Side-chain preferences of an antibody Fv directed against SdhE

The surface covered by the binder on SdhE, an FAD assembly factor from Alphaproteobacteria, was largely helical. It combined small alanine side chains and larger hydrophobic ones with scattered charges, and it extended to the acidic C-terminal tail. The binder was an antibody Fv, and its residues are numbered sequentially along the heavy and light chains. All structures and binding outcomes were computed, and none was measured.

Target sequence: MTGTTRSSQGLDDRRKRLLFRCWHRGTREMDLVLGRFADAEIGTLAENELAELEQLLEVPDPDFYAAITGARPLPPEQTPALFARIKAFRAVDAD

Starting design: VH: QVQLVQSGAEVKKPGASVKVSCKASGYTFTRYYINWVRQAPRQGLEWMGMIKPKDGDTRYAQKFKDRVTMTRDTSTSTVYMELSSLRSEDTAVYYCARPLTPTLVLSMAYWGQGTLVTVSS VL: DIVMTQTPLSLSVTPGQPASISCRSSESLPNSDARLLLYWYLHKPGQPPQLLIYLGSYRASGVPDRFSGSGSGTDFTLKISRVEAEDVGVYYCMQIRKKLATFGGGTKVEIK

Backbone model:
Amino acid sequence: MTGTTRSSQGLDDRRKRLLFRCWHRGTREMDLVLGRFADAEIGTLAENELAELEQLLEVPDPDFYAAITGARPLPPEQTPALFARIKAFRAVDAD
Amino acid sequence: QVQLVQSGAEVKKPGASVKVSCKASGYTFTRYYINWVRQAPRQGLEWMGMIKPKDGDTRYAQKFKDRVTMTRDTSTSTVYMELSSLRSEDTAVYYCARPLTPTLVLSMAYWGQGTLVTVSS
Amino acid sequence: DIVMTQTPLSLSVTPGQPASISCRSSESLPNSDARLLLYWYLHKPGQPPQLLIYLGSYRASGVPDRFSGSGSGTDFTLKISRVEAEDVGVYYCMQIRKKLATFGGGTKVEIK
Repeated sequence: MTGTTRSSQGLDDRRKRLLFRCWHRGTREMDLVLGRFADAEIGTLAENELAELEQLLEVPDPDFYAAITGARPLPPEQTPALFARIKAFRAVDAD
Repeated sequence: QVQLVQSGAEVKKPGASVKVSCKASGYTFTRYYINWVRQAPRQGLEWMGMIKPKDGDTRYAQKFKDRVTMTRDTSTSTVYMELSSLRSEDTAVYYCARPLTPTLVLSMAYWGQGTLVTVSS
Repeated sequence: DIVMTQTPLSLSVTPGQPASISCRSSESLPNSDARLLLYWYLHKPGQPPQLLIYLGSYRASGVPDRFSGSGSGTDFTLKISRVEAEDVGVYYCMQIRKKLATFGGGTKVEIK
């Protein structure tokens, strides 16, 4: 079910919930990108970056998927700086 | 607070090997890659490779692939870069660097002080 | 292998004047905004290199807003709106592909 490879030890409740939500998006590609990003980053994100992640997780999956693949952009007001880091993470891992 | 402290300067003869250390502090060592970059006299920067301290996985630039070995010791929060079969053109300052974030693995934001390696006959 | 070509090789600038440094990649990265894989570094005399711009346009912590990055496809630019004495050094672009990094040849910036 969940694909996380990181311990939740030492995470506060907000970060634990975000880690869970990142792994439970409902598509394999979205789970892997968001989940792996969260496995790496959730423990070190600043408070404003956690808020950006929470905002991004409210985007409907079809819109998020279209944006992360480059097919269709998100509206600028829904595109915080953290989105660029997630998109770059996916691009670096592409072959 | 993030700090990378490298070992001291080395003088080597052609054909020898050199092993430079980079001791990390001020952050969770296993979360971030460590990169190695060098600069020979009157030359530009060259990326040599990187190591993922959690599992020791490495990625090397093609130019160095057959001569470089990067290792780590998680108990001392230290990475090592070993360059073998040294030539005079390997005379350079060698830097270790940590990325800004765990996922922007080549966003080298924190740098060691550099280690001069001189290869002379 | 990707080749990153920087122009000019050197640049002499009167303090307070703008400077522009170009970086061209030998090939565009597929399926991505190429800015997301482009970085700028400054190597000042006597210091380790420092990160200036990441993901093509974001300034690293402590980097003044007179520095800006832009570009797309294979062509990228670093601009300094008003060069100051502390900006002297060699500027490098760097591109990432498949977790491999390639630096450009560098552009030396001097005060005249």

Each step introduced one or two substitutions into the template, the best design up to that point. Residues labelled heavy or light belong to the binder.

The first step combined heavy Y32F, at a tyrosine that grazed target T44, with light L36V, at a leucine resting on target K87. This variant was predicted to underperform the template. It could not be placed reliably on the target, and the costs of the missing hydroxyl and the shorter side chain could not be separated.

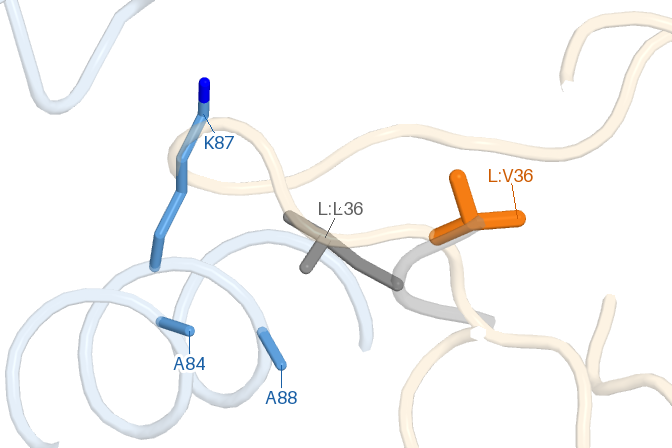
Light L36V is overlaid on the earlier pose beside target A84, K87 and A88, with the old side chain gray, the new one orange and target residues blue. The close-ups each come from a single predicted structure, whose polar contacts are dashed; the discussion ignores those that don't recur across predictions.

The second step, light N31G, replaced an asparagine that had no persistent contact with the target. Carrying it, the binder was predicted to bind better, and it became the template. The glycine made no steady contact either, so the benefit may have come from greater backbone freedom in CDR-L1.

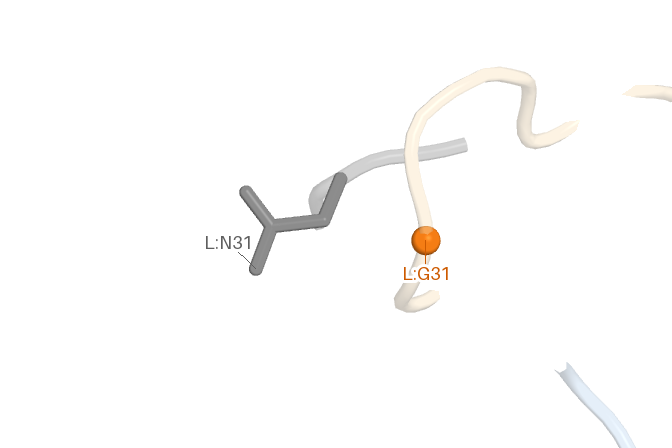
Light N31G is shown with no target residue near enough to draw.

Light K99R next replaced a lysine lying against target V92. Its predicted effect on binding was about neutral, and the lysine was retained. Arginine met the same valine, suggesting that either long, basic side chain could supply this packing.

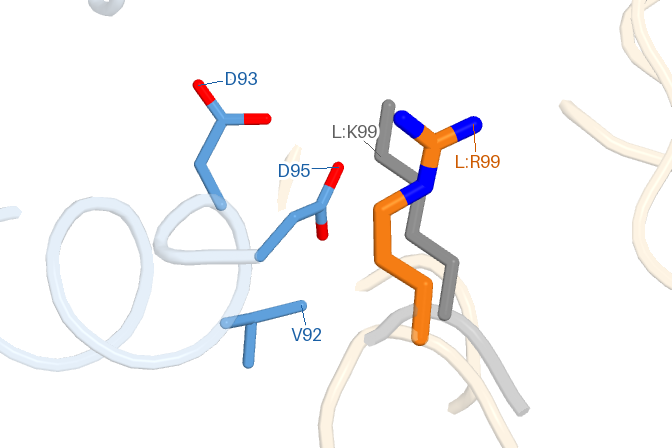
Light K99R is shown with target V92, D93 and D95.

The fourth step paired heavy T103I with light Y58M. The threonine packed against target F37, E41 and F89 and formed hydrogen bonds to E41, including a backbone bond, while the tyrosine covered target A84. The variant fell far below the template in predicted binding, and no dependable pose emerged. Isoleucine lacks a hydroxyl to offer the glutamate, a plausible cause, although losing the aromatic ring may also have mattered.

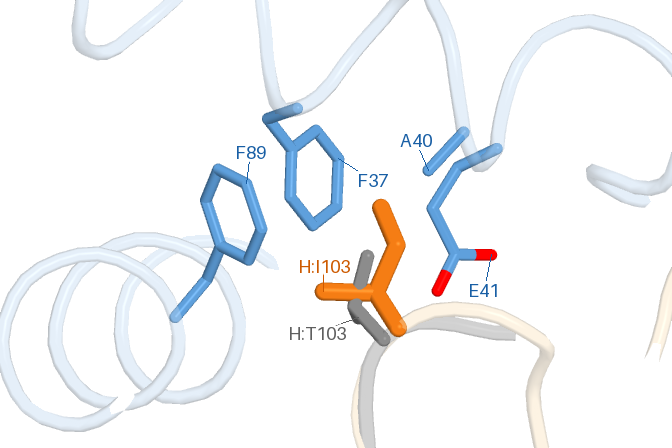
Heavy T103I is overlaid on the earlier pose among target F37, A40, E41 and F89.

Heavy T101W was then combined with light S32A. This threonine also formed a hydrogen bond to target E41 and lay against R85, whereas the serine only brushed target I68, T69, G70 and K87. With both substitutions, the binder was expected to bind far worse, and its placement was uncertain. Tryptophan was probably too bulky for a site occupied by a small hydrogen-bond donor, but it was not tested alone.

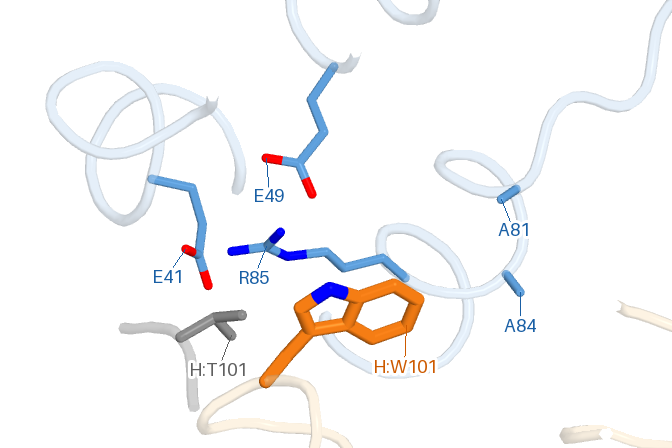
Heavy T101W is shown with target E41, E49, A81, A84 and R85.

The sixth step introduced light L55F and light Y58I, where both original residues contacted target A84 and the leucine also reached R85. The pair was computed to be strongly detrimental and gave no trustworthy pose. Alanine leaves a helix surface shallow, and the reshaped side chains may have fitted it poorly.

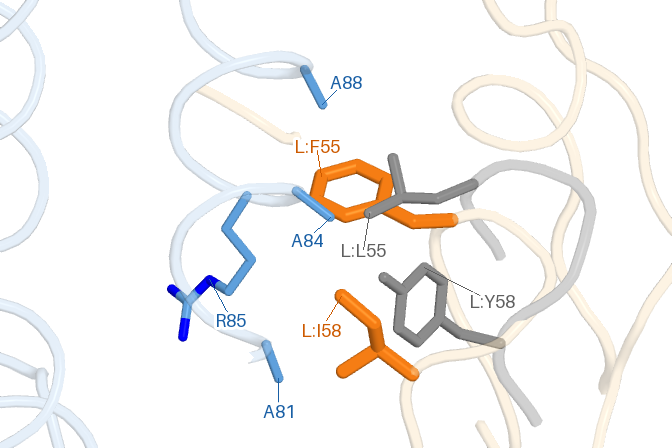
Light L55F and light Y58I are shown with target A81, A84, R85 and A88.

Light S32Q and light L37Q altered two marginal contacts, those of the serine with target I68 to G70 and K87 and of the leucine with target V92. The variant was predicted to underperform the template by a wide margin. Its contacts could not be established, but two polar amides may have been ill suited to this partly hydrophobic edge.

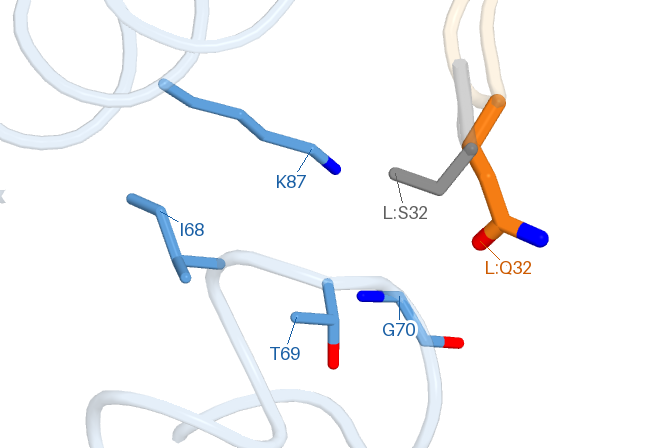
Light S32Q is shown with target I68, T69, G70 and K87.

In the eighth step, heavy K54N and light A34S replaced residues that had no stable contact with the target. Carrying them, the binder was predicted to bind far worse and had no well-defined pose. The contacts did not explain this result.

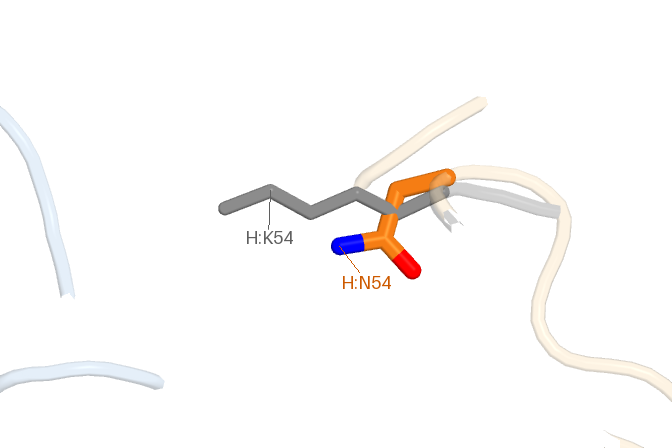
Heavy K54N is overlaid on the earlier pose, with no target residue near enough to draw.

Heavy Y32N and heavy T103N revisited the tyrosine near target T44 and the threonine set among target F37, E41 and F89. The computed effect was severely detrimental, leaving the orientation unresolved. Together with the isoleucine variant, this suggested that heavy position 103 needed threonine's combination of hydroxyl and compact shape, though both tests included a second substitution.

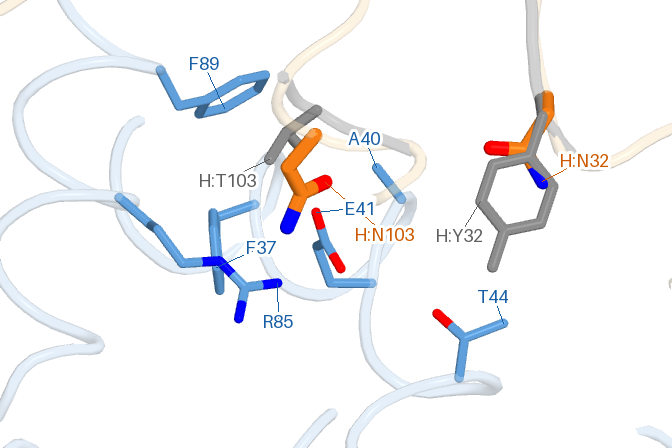
Heavy T103N and heavy Y32N are overlaid on the earlier pose with target F37, A40, E41, T44, R85 and F89.

The tenth step was light K98D alone, at a lysine packed against target D95. The variant greatly underperformed the template in the prediction, and no reliable complex was obtained. The substitution shortened the side chain and reversed its charge, probably introducing repulsion from the acidic tail.

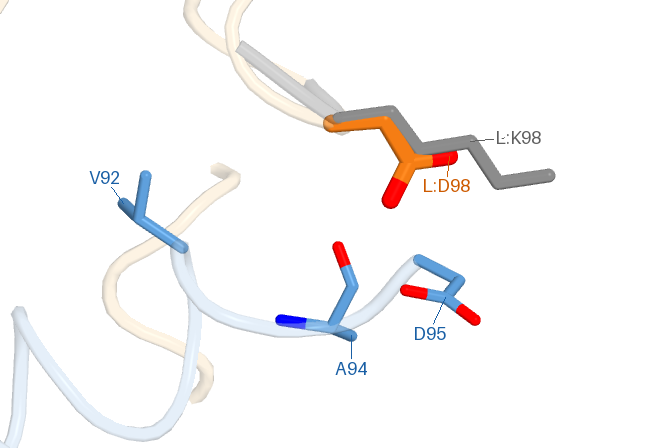
Light K98D is overlaid on the earlier pose near target V92, A94 and D95.

Heavy V105L was next paired with light S32V. The heavy-chain valine had no lasting target contact, and the serine skimmed target I68 to G70 and K87. With this pair, the binder was expected to bind better, and both were carried forward. Heavy L105 lightly touched target V92, as light V32 did target A91. Added hydrophobic surface near the end of that helix may have helped, but neither substitution could be credited individually.

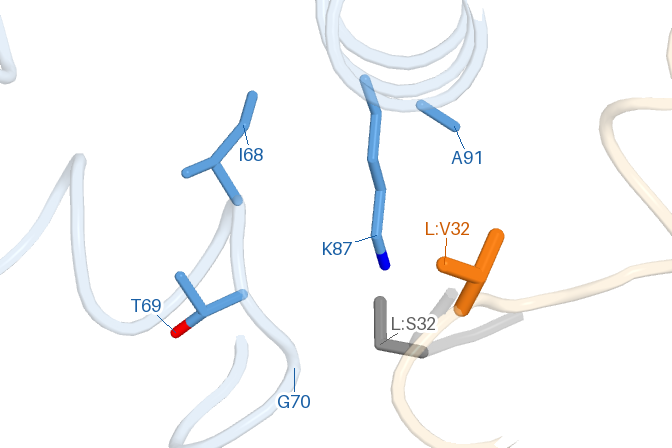
Light S32V is shown with target I68, T69, G70, K87 and A91.

The twelfth step combined heavy P102K, at a proline seated on target A40 and E41, with light K99L, at the lysine against target V92. For predicted binding, the combination was highly detrimental. No convincing pose remained, perhaps because CDR-H3 had lost the proline's rigidity or CDR-L3 a positive charge near the acidic tail.

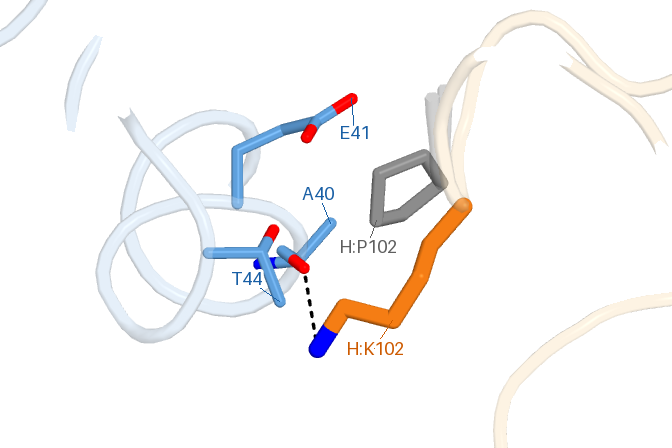
Heavy P102K is shown with target A40, E41 and T44.

Heavy P102R replaced the same proline, accompanied by light L55F at the leucine on target A84 and R85. This variant was modelled as far inferior to the template and could not be positioned with confidence. Either larger side chain could have disturbed the fit against the target helices.

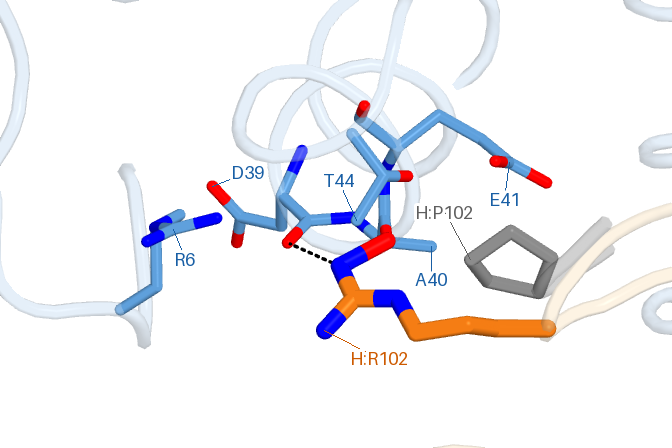
Heavy P102R is shown with target R6, D39, A40, E41 and T44.

The fourteenth step applied heavy P102K by itself, removing the ring from target A40 and E41. Carrying only this substitution, the binder was predicted to bind far worse, again without a settled pose. The proline's compact shape and constrained backbone apparently mattered more than any attraction between a basic side chain and target E41.

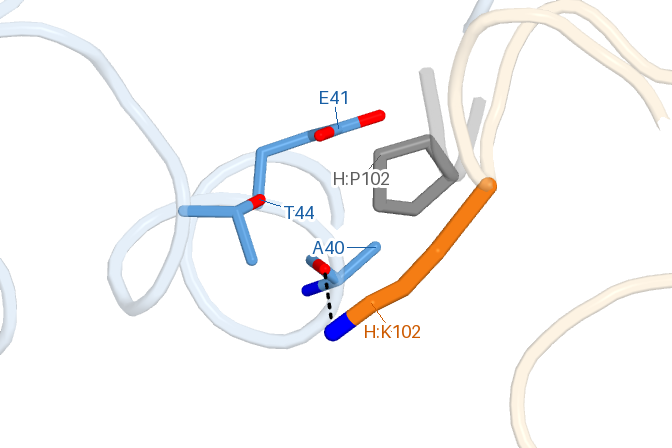
Heavy P102K is shown beside target A40, E41 and T44.

Heavy R31T was then introduced with heavy D57K. The arginine rested on target T44 but lay close to the positive charge of target R6, and the aspartate had no consistent contact. The pair was predicted to be beneficial and entered the template. Heavy T31 grazed target A40 and T44, while heavy K57 found no steady partner. Relief of repulsion was a likely reason, although the lysine may have contributed through longer-range attraction.

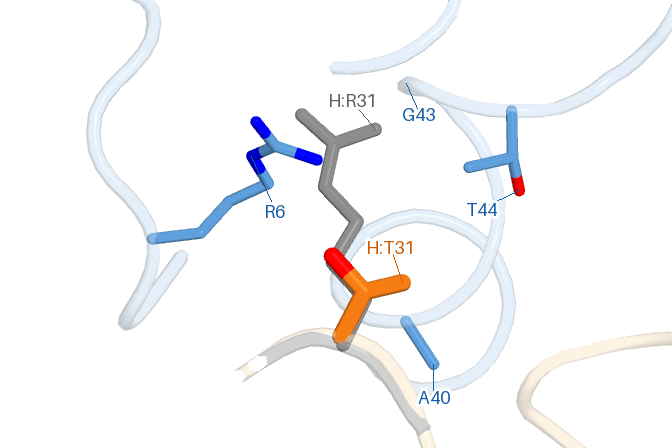
Heavy R31T is shown with target R6, A40, G43 and T44.

The sixteenth step made heavy T31K, at the threonine bordering target A40 and T44, and light V32S, at a valine now packed against target A91. The variant substantially underperformed the template in computed binding. The lysine restored a positive charge near target R6, and the serine only brushed target T69, G70 and K87. Light L37 also lost its packing with target A91, and light I96 with target V92. Renewed repulsion and a loosened hydrophobic patch may both have contributed.

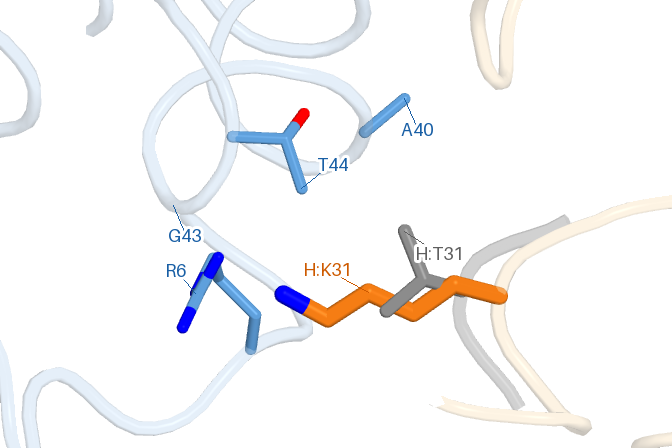
Heavy T31K is shown with target R6, A40, G43 and T44.

Heavy T31S changed the same threonine, together with light L55F at the leucine on target A84. With these substitutions, the binder was expected to bind far worse. The serine kept only a faint contact with target T44, while the phenylalanine spanned target A84, R85 and A88. Light L37 gained packing with target V92 and light R97 a salt bridge with target D95, but heavy L104 lost its packing with target R85 and light I96 with V92. The ring may have displaced neighbouring loops, consistent with the poor predictions for every variant containing it, though it was never isolated.

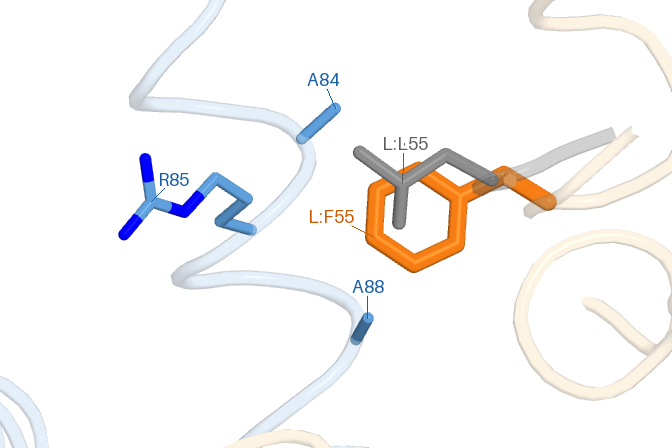
Light L55F is shown with target A84, R85 and A88.

The best design overall came from the fifteenth step and carried heavy R31T, D57K and V105L with light N31G and S32V. It was predicted to bind far better than the starting design, and its confidently modelled interface included a salt bridge between heavy R59 and target D95.

Final design: VH: QVQLVQSGAEVKKPGASVKVSCKASGYTFTTYYINWVRQAPRQGLEWMGMIKPKDGKTRYAQKFKDRVTMTRDTSTSTVYMELSSLRSEDTAVYYCARPLTPTLLLSMAYWGQGTLVTVSS VL: DIVMTQTPLSLSVTPGQPASISCRSSESLPGVDARLLLYWYLHKPGQPPQLLIYLGSYRASGVPDRFSGSGSGTDFTLKISRVEAEDVGVYYCMQIRKKLATFGGGTKVEIK

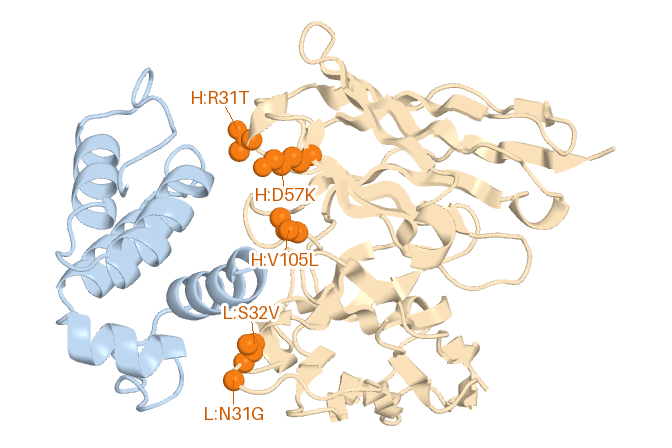
The final complex is shown with the target pale blue, the binder pale orange and the side chains that differ from the start as orange spheres.

Taken together, the predictions favored an interface centred on heavy T101, P102 and T103, with small hydroxyl-bearing side chains bonded to target E41 on either side of a rigid proline, and with heavy L104 against target R85. Along the C-terminal helix, they favored aliphatic side chains at light V32, L36, L37 and I96 over target K87, A88, A91 and V92, and retention of light L55 and Y58 over target A84. Basic residues suited the acidic tail, namely heavy R59, light K98 and either lysine or arginine at light position 99. Glycine was preferred to asparagine at light position 31, and an uncharged threonine appeared to suit heavy position 31. The clearest things to avoid were lysine in place of heavy P102 and aspartate at light position 98. Paired substitutions argued less directly against replacing either central threonine, putting phenylalanine at light position 55, or bringing a positive charge close to target R6.